The target is a LysM peptidoglycan-binding domain-containing protein from Bacillota.

Target sequence: MDVYTIKPGDTLYSICKSYDVSVCDLMMANKIRNPYNLRIGTKICIPSDTDPTEAMEPTEPACQGTLYTVEKGDTLYMIAKMHRVSLNAIMEANPDIDPYNLRAGMKLCIPK

Starting binder sequence: SDYAEIYRELSRIMTFMLFNGYSLEDLRNFSKEAIADLESKGETKLVEKVKEMAADFEEEFKNQ

Predicted complex (target, then binder):
Amino acid sequence: MDVYTIKPGDTLYSICKSYDVSVCDLMMANKIRNPYNLRIGTKICIPSDTDPTEAMEPTEPACQGTLYTVEKGDTLYMIAKMHRVSLNAIMEANPDIDPYNLRAGMKLCIPK
Amino acid sequence: SDYAEIYRELSRIMTFMLFNGYSLEDLRNFSKEAIADLESKGETKLVEKVKEMAADFEEEFKNQ
Repeated sequence: MDVYTIKPGDTLYSICKSYDVSVCDLMMANKIRNPYNLRIGTKICIPSDTDPTEAMEPTEPACQGTLYTVEKGDTLYMIAKMHRVSLNAIMEANPDIDPYNLRAGMKLCIPK
Repeated sequence: SDYAEIYRELSRIMTFMLFNGYSLEDLRNFSKEAIADLESKGETKLVEKVKEMAADFEEEFKNQ
């Protein structure tokens, strides 16, 4: 874990690039409400590496809807909009996924 | 290209807010700042897409 002091000209994006962490992970670690509201001189915690893969992601679970294979560049919002379902509904059908950090090739259950 | 990645990044952040205990006010403040930033850069078409996305996320928040 590193501590970083916000400098003039910093953005959350530039800091995340420097430390190779996602903006969402940085927001979680520091309870940042708005990534555009960084105060110069504020100290933030740079989160350490998290486990990249949990204990076994299972084989394809039983899906009460349609299986969709995530493509490169997909976000959950774009998939939800394409399939005309809510984000909340997708998360209920896929409770173990990381909804803001999808991997290409993963299977996503799209509810009916 | 670069515009698509900006859109995707904003989408991921709004999704994160939806599922990690942020309020509707937090979403609105973030969306307002993001839109203002894009407007200052002349990204008029991206602003329209982000406004649509922000409205969709507001609906998701209200239906939780």

Nothing here has been assayed: the structures and all effects on binding are a model's predictions.

The first variant has glutamate in place of Thr15 and valine in place of Phe16, both in the binder's first helix. It comes out behind the starting design in the prediction. Thr15 rests against the target's Pro99 and Tyr100, whereas glutamate hydrogen-bonds to the backbone of Leu76 and Tyr77. Phe16 covers the target's Cys24, Met27, Met28 and Tyr100, and the shorter valine misses Met28. The new hydrogen bonds may not repay the lost nonpolar contact.

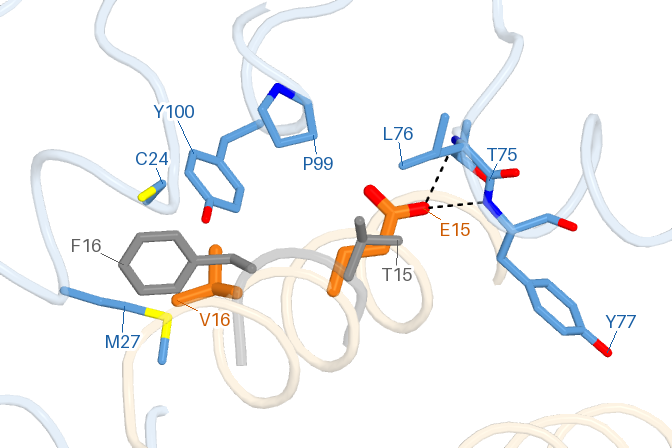
Glutamate at 15 and valine at 16 near the target's Met27, Leu76, Tyr77 and Tyr100, with old side chains gray, new ones orange and target residues blue. Each close-up shows one of several predicted models, with close polar atoms joined by dashes; the text counts only contacts that most of the models share.

With asparagine in place of Ser11 and serine in place of Arg12, again in the first helix, the binder falls far behind in the prediction. Asparagine keeps the hydrogen bond to the target's Thr75 and adds contact with Tyr77. Arg12 lies along the target's Thr75 and Tyr100, while serine makes only a hydrogen bond to the Tyr100 backbone. Losing the long arginine side chain plausibly leaves this surface poorly covered.

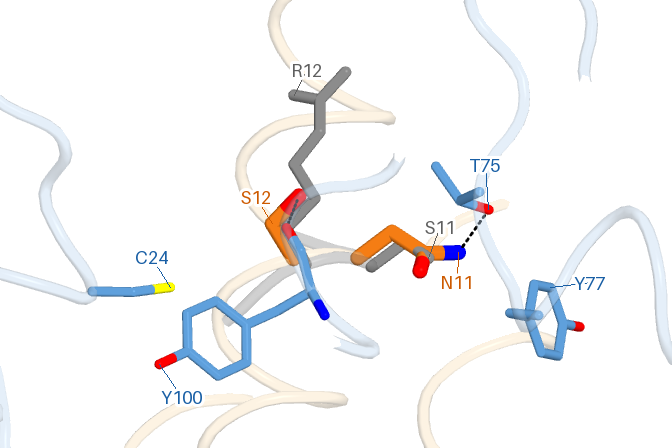
Asparagine at 11 and serine at 12 beside the target's Thr75, Tyr77 and Tyr100.

Lysine in place of Arg8, together with methionine in place of Phe16, comes out ahead in the prediction. Each inherits its predecessor's partners on the target: Gly73, Thr75 and Met78 for lysine, and Cys24, Met27, Met28 and Tyr100 for methionine. The binder's Asn20 also gains contact with Met28. A flexible methionine may fit this sulfur-rich patch more easily than a rigid ring, though the contacts do not show which replacement helps. Both enter the working design.

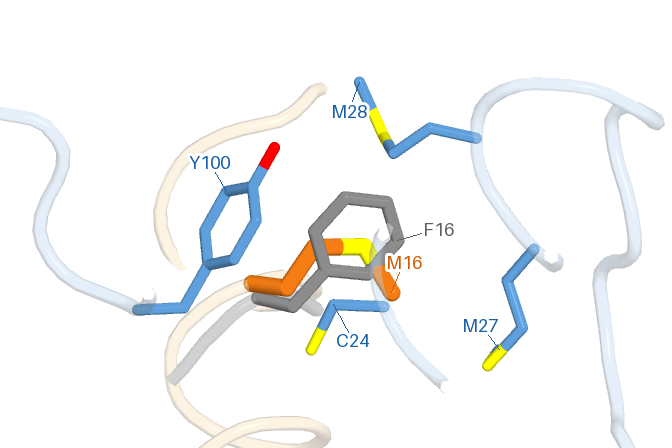
Methionine in place of Phe16 among the target's Cys24, Met27, Met28 and Tyr100.

Next come leucine in place of Glu9 and glycine in place of Ile13, and the prediction puts this variant far behind the working design. Leucine still touches the target's Val23 but cannot make the glutamate's hydrogen bond to its backbone. Glycine gives up the isoleucine's hold on Val23 and Met27. It also tends to destabilize helices, so the first helix may suffer in both fit and stability.

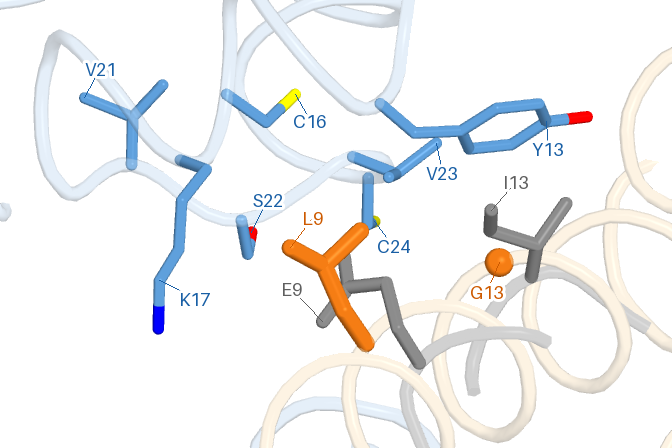
Leucine at 9 and glycine at 13 near the target's Tyr13, Val23 and Cys24.

In the third helix, glutamine in place of Asp56 and arginine in place of Glu60 leave the binder far behind in the prediction. The model cannot place this variant reliably, so only the old contacts are informative. Asp56 hydrogen-bonds to the target's Tyr77 and forms a salt bridge with Lys81. Glu60 sits against the target's Ser86 and Leu87 and hydrogen-bonds to Asn88 and the backbone of Leu87 and Asn88. Removing both carboxylates probably undoes this polar anchor.

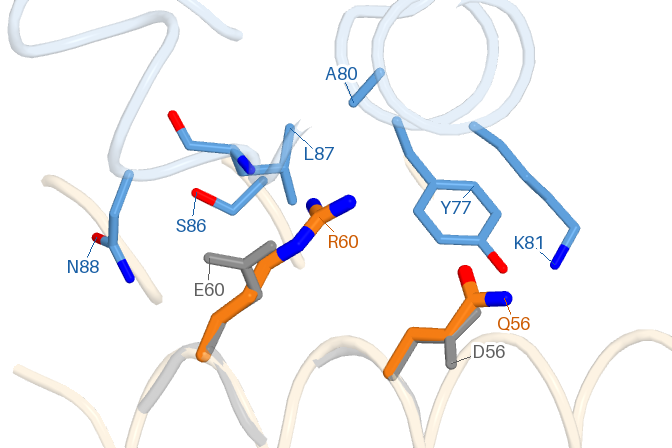
Glutamine at 56 and arginine at 60, laid onto the earlier design's pose, near the target's Tyr77, Lys81, Leu87 and Asn88.

Another variant carries glutamate in place of Tyr22, in the loop after the first helix, and tyrosine in place of Glu60. It too ends far behind in the prediction. Glu22 forms a salt bridge with the target's Arg33 but loses the tyrosine's hydrogen bond to the Ile32 backbone. Tyr60 stays against the target's Ser86 and Leu87 with none of the glutamate's hydrogen bonds, which suggests that occupying this site is not enough.

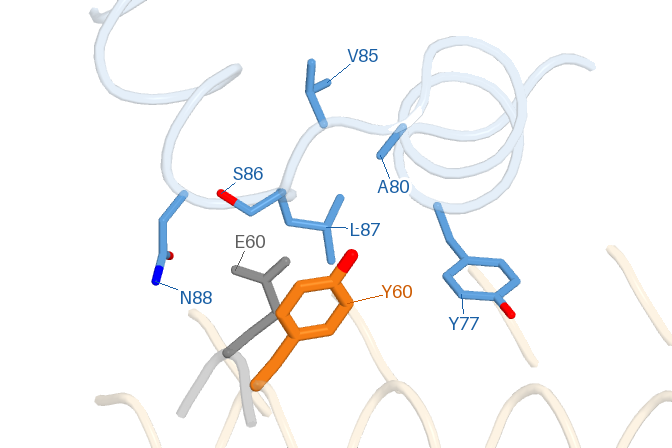
Tyrosine in place of Glu60 beside the target's Ser86, Leu87 and Asn88.

Histidine in place of Leu10 in the first helix and glutamine in place of Glu33 in the second bring the binder out ahead in the prediction. Leu10 only grazes the target's Tyr36, and histidine has no lasting partner. Gln33 keeps the glutamate's contact with Tyr36 and adds hydrogen bonds to the target's Asn34 and Asn37. An amide can both donate and accept such bonds, making it the likelier contributor, although it is not tested alone. The working design takes both replacements.

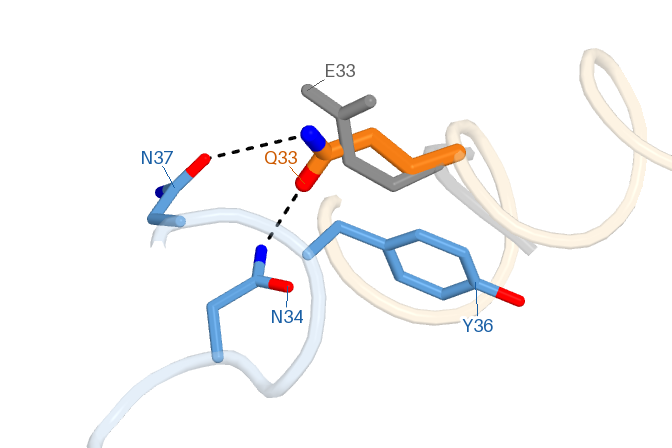
Glutamine in place of Glu33 with the target's Asn34, Tyr36 and Asn37.

With aspartate in place of Glu9 and valine in place of Phe57, the variant comes out far behind in the prediction. Glu9 reaches the target's Tyr13 and Val23, but aspartate, one carbon shorter, holds neither. In the third helix, Phe57 spans the target's Tyr77 and Leu87, which valine merely brushes. Both replacements keep the general chemical class, so lost reach is the likely problem.

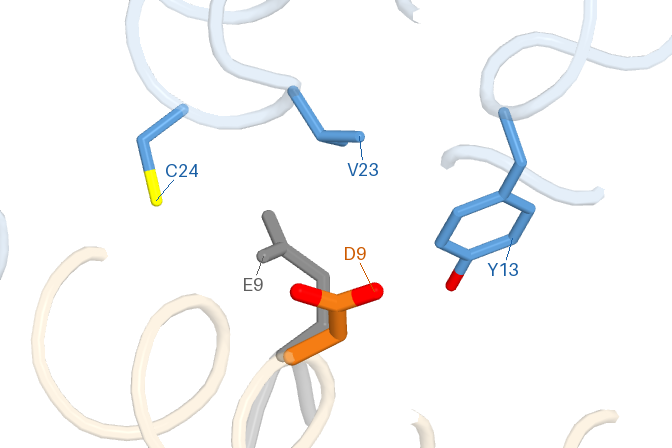
Aspartate in place of Glu9 near the target's Tyr13, Val23 and Cys24.

Leucine in place of both Arg12 and Ile13 puts the binder far behind in the prediction. Leu12 touches the target's Thr75 and Tyr100 just as arginine does. Leu13 keeps the target's Tyr13 and Val23 but trades Met27 for Cys24, and the binder's Glu9 loses Val23. These modest shifts do not readily explain so large a setback; the missing charge or the altered branching may matter.

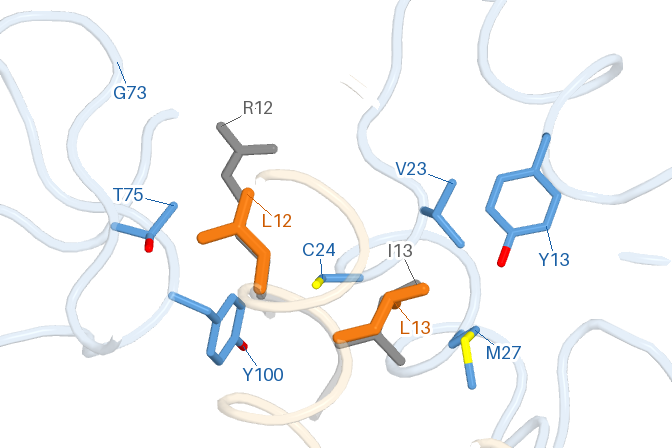
Leucines at 12 and 13 with the target's Tyr13, Val23, Met27, Thr75 and Tyr100.

Isoleucine in place of Leu18 in the first helix, paired with aspartate in place of Glu52 in the third, comes out about level in the prediction. Isoleucine keeps only a faint contact with the target's Leu87, and aspartate loses the salt bridge to Lys81. Both contacts seem dispensable here, perhaps because the binder's Phe19, Phe57 and Asp56 serve the same target residues. The working design is unchanged.

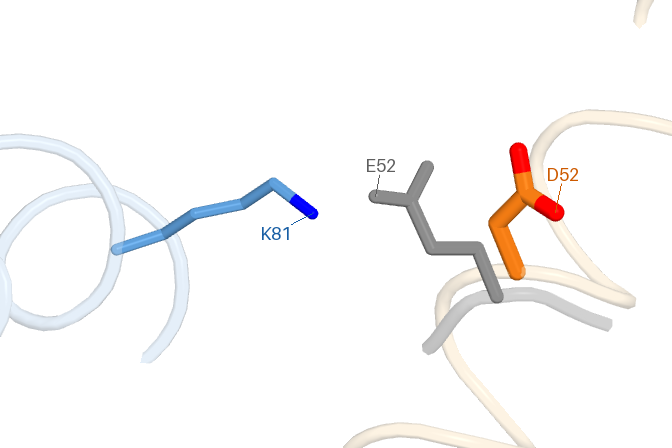
Aspartate in place of Glu52 near the target's Lys81.

Tryptophan in place of Tyr22 and glutamine in place of Asn29 move the binder ahead in the prediction. Tyrosine lies against the target's Arg33 and hydrogen-bonds to the Ile32 backbone. Tryptophan stays against Arg33, bonds to that residue's backbone and extends to Met28, so its broader ring appears well suited to bridging arginine and methionine. Position 29, in the second helix, hardly meets the target's Asn34 in either form, and probably contributes less. Both replacements are carried forward.

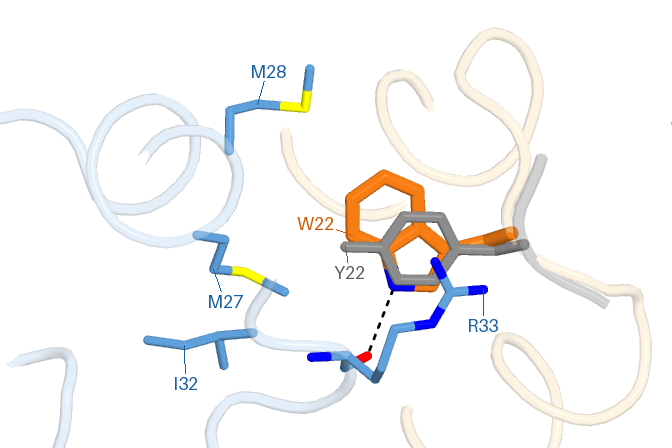
Tryptophan in place of Tyr22 beside the target's Met27, Met28, Ile32 and Arg33.

Phenylalanine in place of Met16 and tyrosine in place of Trp22 restore two starting residues, and the variant comes out far behind the working design in the prediction. Phenylalanine has the same partners as methionine. Tyrosine bonds to the target's Ile32 backbone again and touches Met27 instead of Met28, which the binder's Asn20 also loses. The result supports Met16 and Trp22 as a pair without separating their effects.

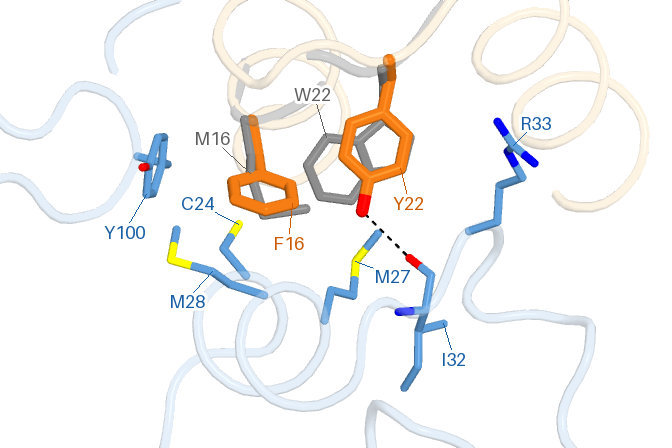
Phenylalanine at 16 and tyrosine at 22 among the target's Cys24, Met27, Met28, Arg33 and Tyr100.

A variant with methionine in place of Phe30 and lysine in place of Glu60 lands far behind in the prediction. No trustworthy arrangement of the complex emerges. In the working design, Phe30 of the second helix rests on the target's Pro99-distant loop residues Pro35 and Tyr36, a natural setting for a ring. Lysine, for its part, cannot accept hydrogen bonds as Glu60 does at the target's Leu87 and Asn88. Either loss could be responsible.

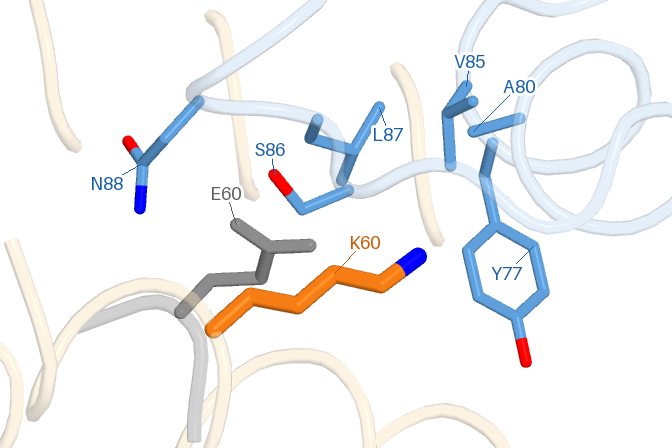
Lysine in place of Glu60, laid onto the earlier design's pose, near the target's Ser86, Leu87 and Asn88.

Arginine in place of Lys8 and asparagine in place of Gln33 come out behind in the prediction. Arginine keeps the target's Gly73 and Thr75 but loses Met78. Asparagine retains Tyr36 and the hydrogen bond to Asn34, but not the bond to the target's Asn37, presumably because it is shorter. The binder's Trp22 also loses Met28 and its backbone hydrogen bond, so the cost may extend beyond the replaced positions.

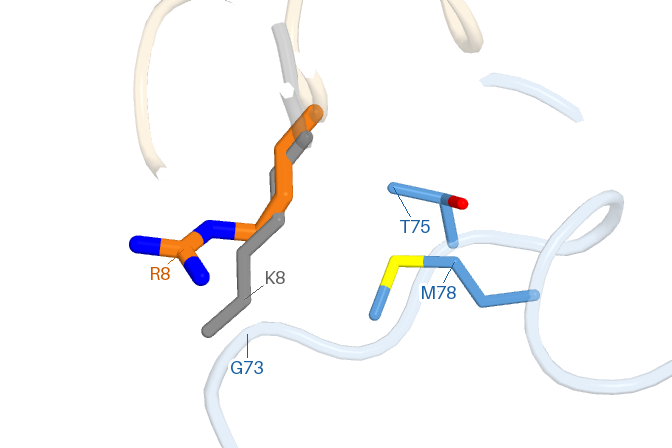
Arginine in place of Lys8 beside the target's Gly73, Thr75 and Met78.

With isoleucine in place of Arg12 and valine in place of Met16, the binder finishes far behind in the prediction. Isoleucine adds the target's Val23 and Tyr100 to the arginine's contact with Thr75. Valine picks up Val23 but once more misses Met28, and the binder's Lys8 loses Gly73 and Met78. Both new residues branch close to the backbone, which helices tolerate less well, so the added contacts may come with a poorer fit overall.

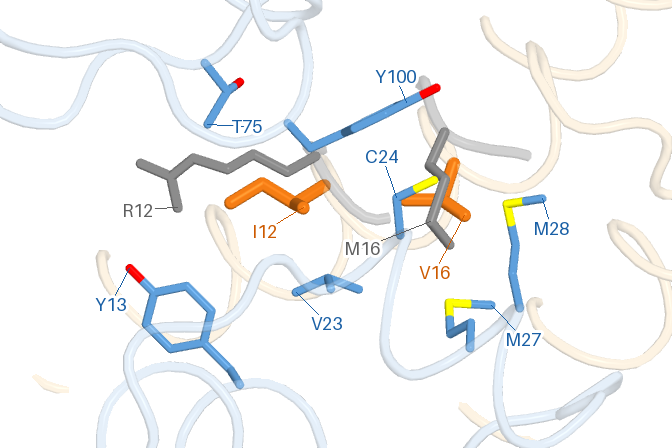
Isoleucine at 12 and valine at 16 near the target's Val23, Met27, Met28, Thr75 and Tyr100.

Aspartate in place of Trp22, with tryptophan in place of Asp37 in the second helix, also comes out far behind in the prediction. Asp22 forms a salt bridge with the target's Arg33, but positions 16, 20 and 22 of the binder all lose Met28. Trp37 keeps the target's Tyr36, bonds to its backbone and reaches Thr11, while the binder's Gln33 loses its bond to Asn37. The gains apparently do not make up for these losses.

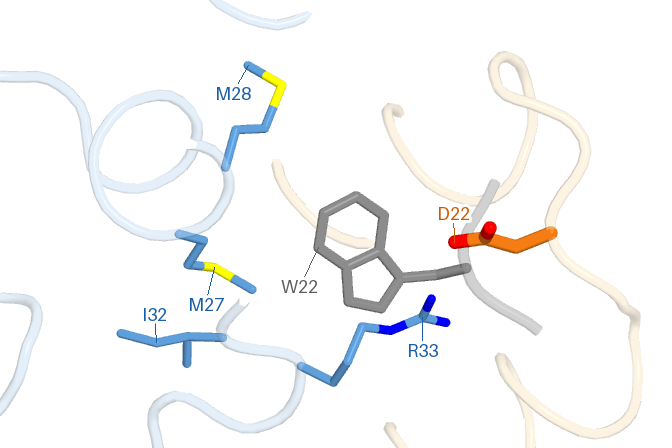
Aspartate in place of Trp22 near the target's Met28 and Arg33.

Valine in place of Gly21 and tyrosine in place of Trp22 change adjacent loop positions, and the prediction places the variant far behind. The glycine's backbone hydrogen bond to the target's Arg33 disappears, as does the salt bridge from the binder's Asp26. Tyrosine bonds to the target's Ile32 backbone and leaves Met28. Glycine allows backbone angles that valine resists, so the loop may no longer fit around Arg33.

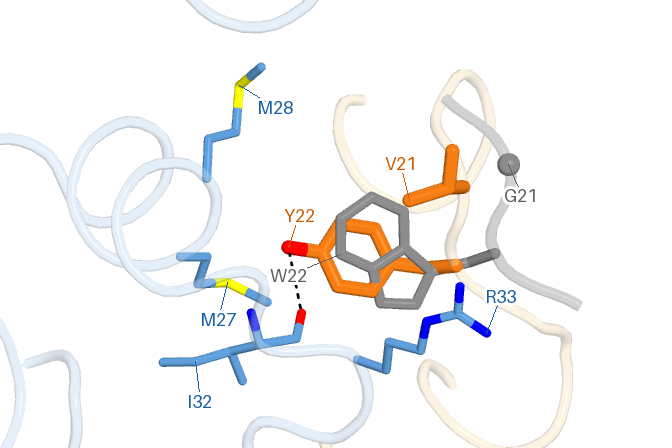
Valine at 21 and tyrosine at 22 beside the target's Met28, Ile32 and Arg33.

Glutamate in place of Trp22 and valine in place of Glu52 come out far behind in the prediction. Glutamate pairs with the target's Arg33 but gives up Met28 and the backbone hydrogen bond. Valine cannot form the salt bridge to Lys81. Since that bridge is lost without evident cost in the Asp52 variant, suspicion falls mainly on position 22, though valine may also weaken the third helix.

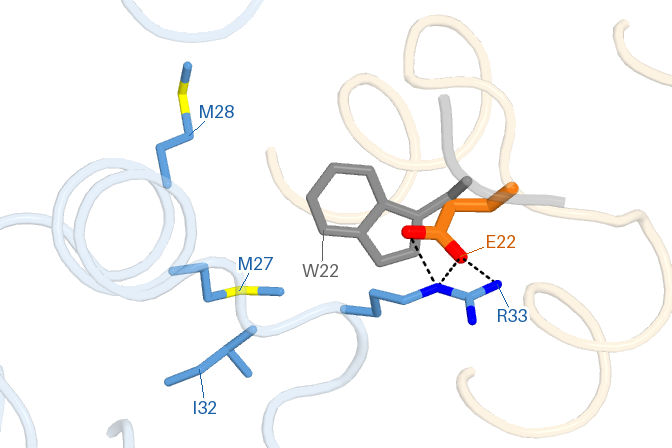
Glutamate in place of Trp22 near the target's Met28 and Arg33.

The best design overall is the working design carrying Lys8, His10, Met16, Trp22, Gln29 and Gln33. It comes out far ahead of the start in the prediction, and its interface is modelled with confidence.

Final binder sequence: SDYAEIYKEHSRIMTMMLFNGWSLEDLRQFSKQAIADLESKGETKLVEKVKEMAADFEEEFKNQ

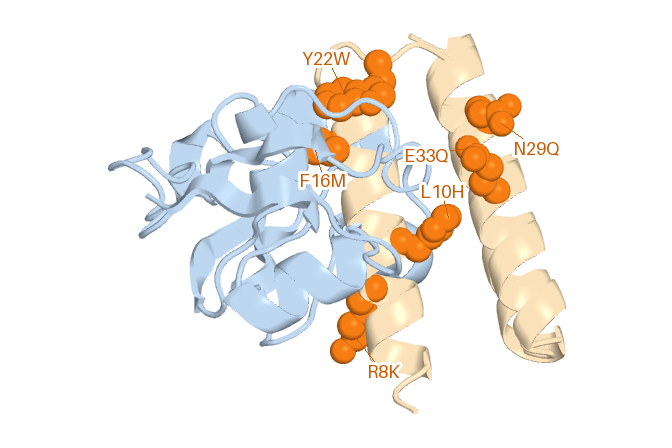
The whole final complex, with the target pale blue, the binder pale orange and the side chains that differ from the start as orange spheres.

Because the replacements come in pairs, the preferences at single positions are inferences. Along the binder's first helix, the predictions favor side chains with reach: methionine at 16 for the target's Cys24, Met27, Met28 and Tyr100, isoleucine at 13 and glutamate at 9 for Val23, and lysine at 8 and arginine at 12 beside Thr75. In the loop, they favor glycine at 21 and tryptophan at 22, spanning the target's Met28 and Arg33. In the second helix, they favor keeping Phe30 against the target's Pro35 and Tyr36, with glutamine at 33 to reach Asn34 and Asn37. In the third, they favor Phe57 across the target's Tyr77 and Leu87, flanked by Asp56 for Tyr77 and Lys81 and by Glu60 for the hydrogen bonds at Leu87 and Asn88.

Positions 18 and 52 appear to tolerate conservative replacements. The predictions argue against shortening the side chains at 9, 13, 16 or 57, putting serine or an aliphatic residue at 12, and giving up the carboxylate at 60. They also disfavor an acid at 22: every variant with one gains a salt bridge to the target's Arg33, yet comes out far behind those with an aromatic ring that it is compared against.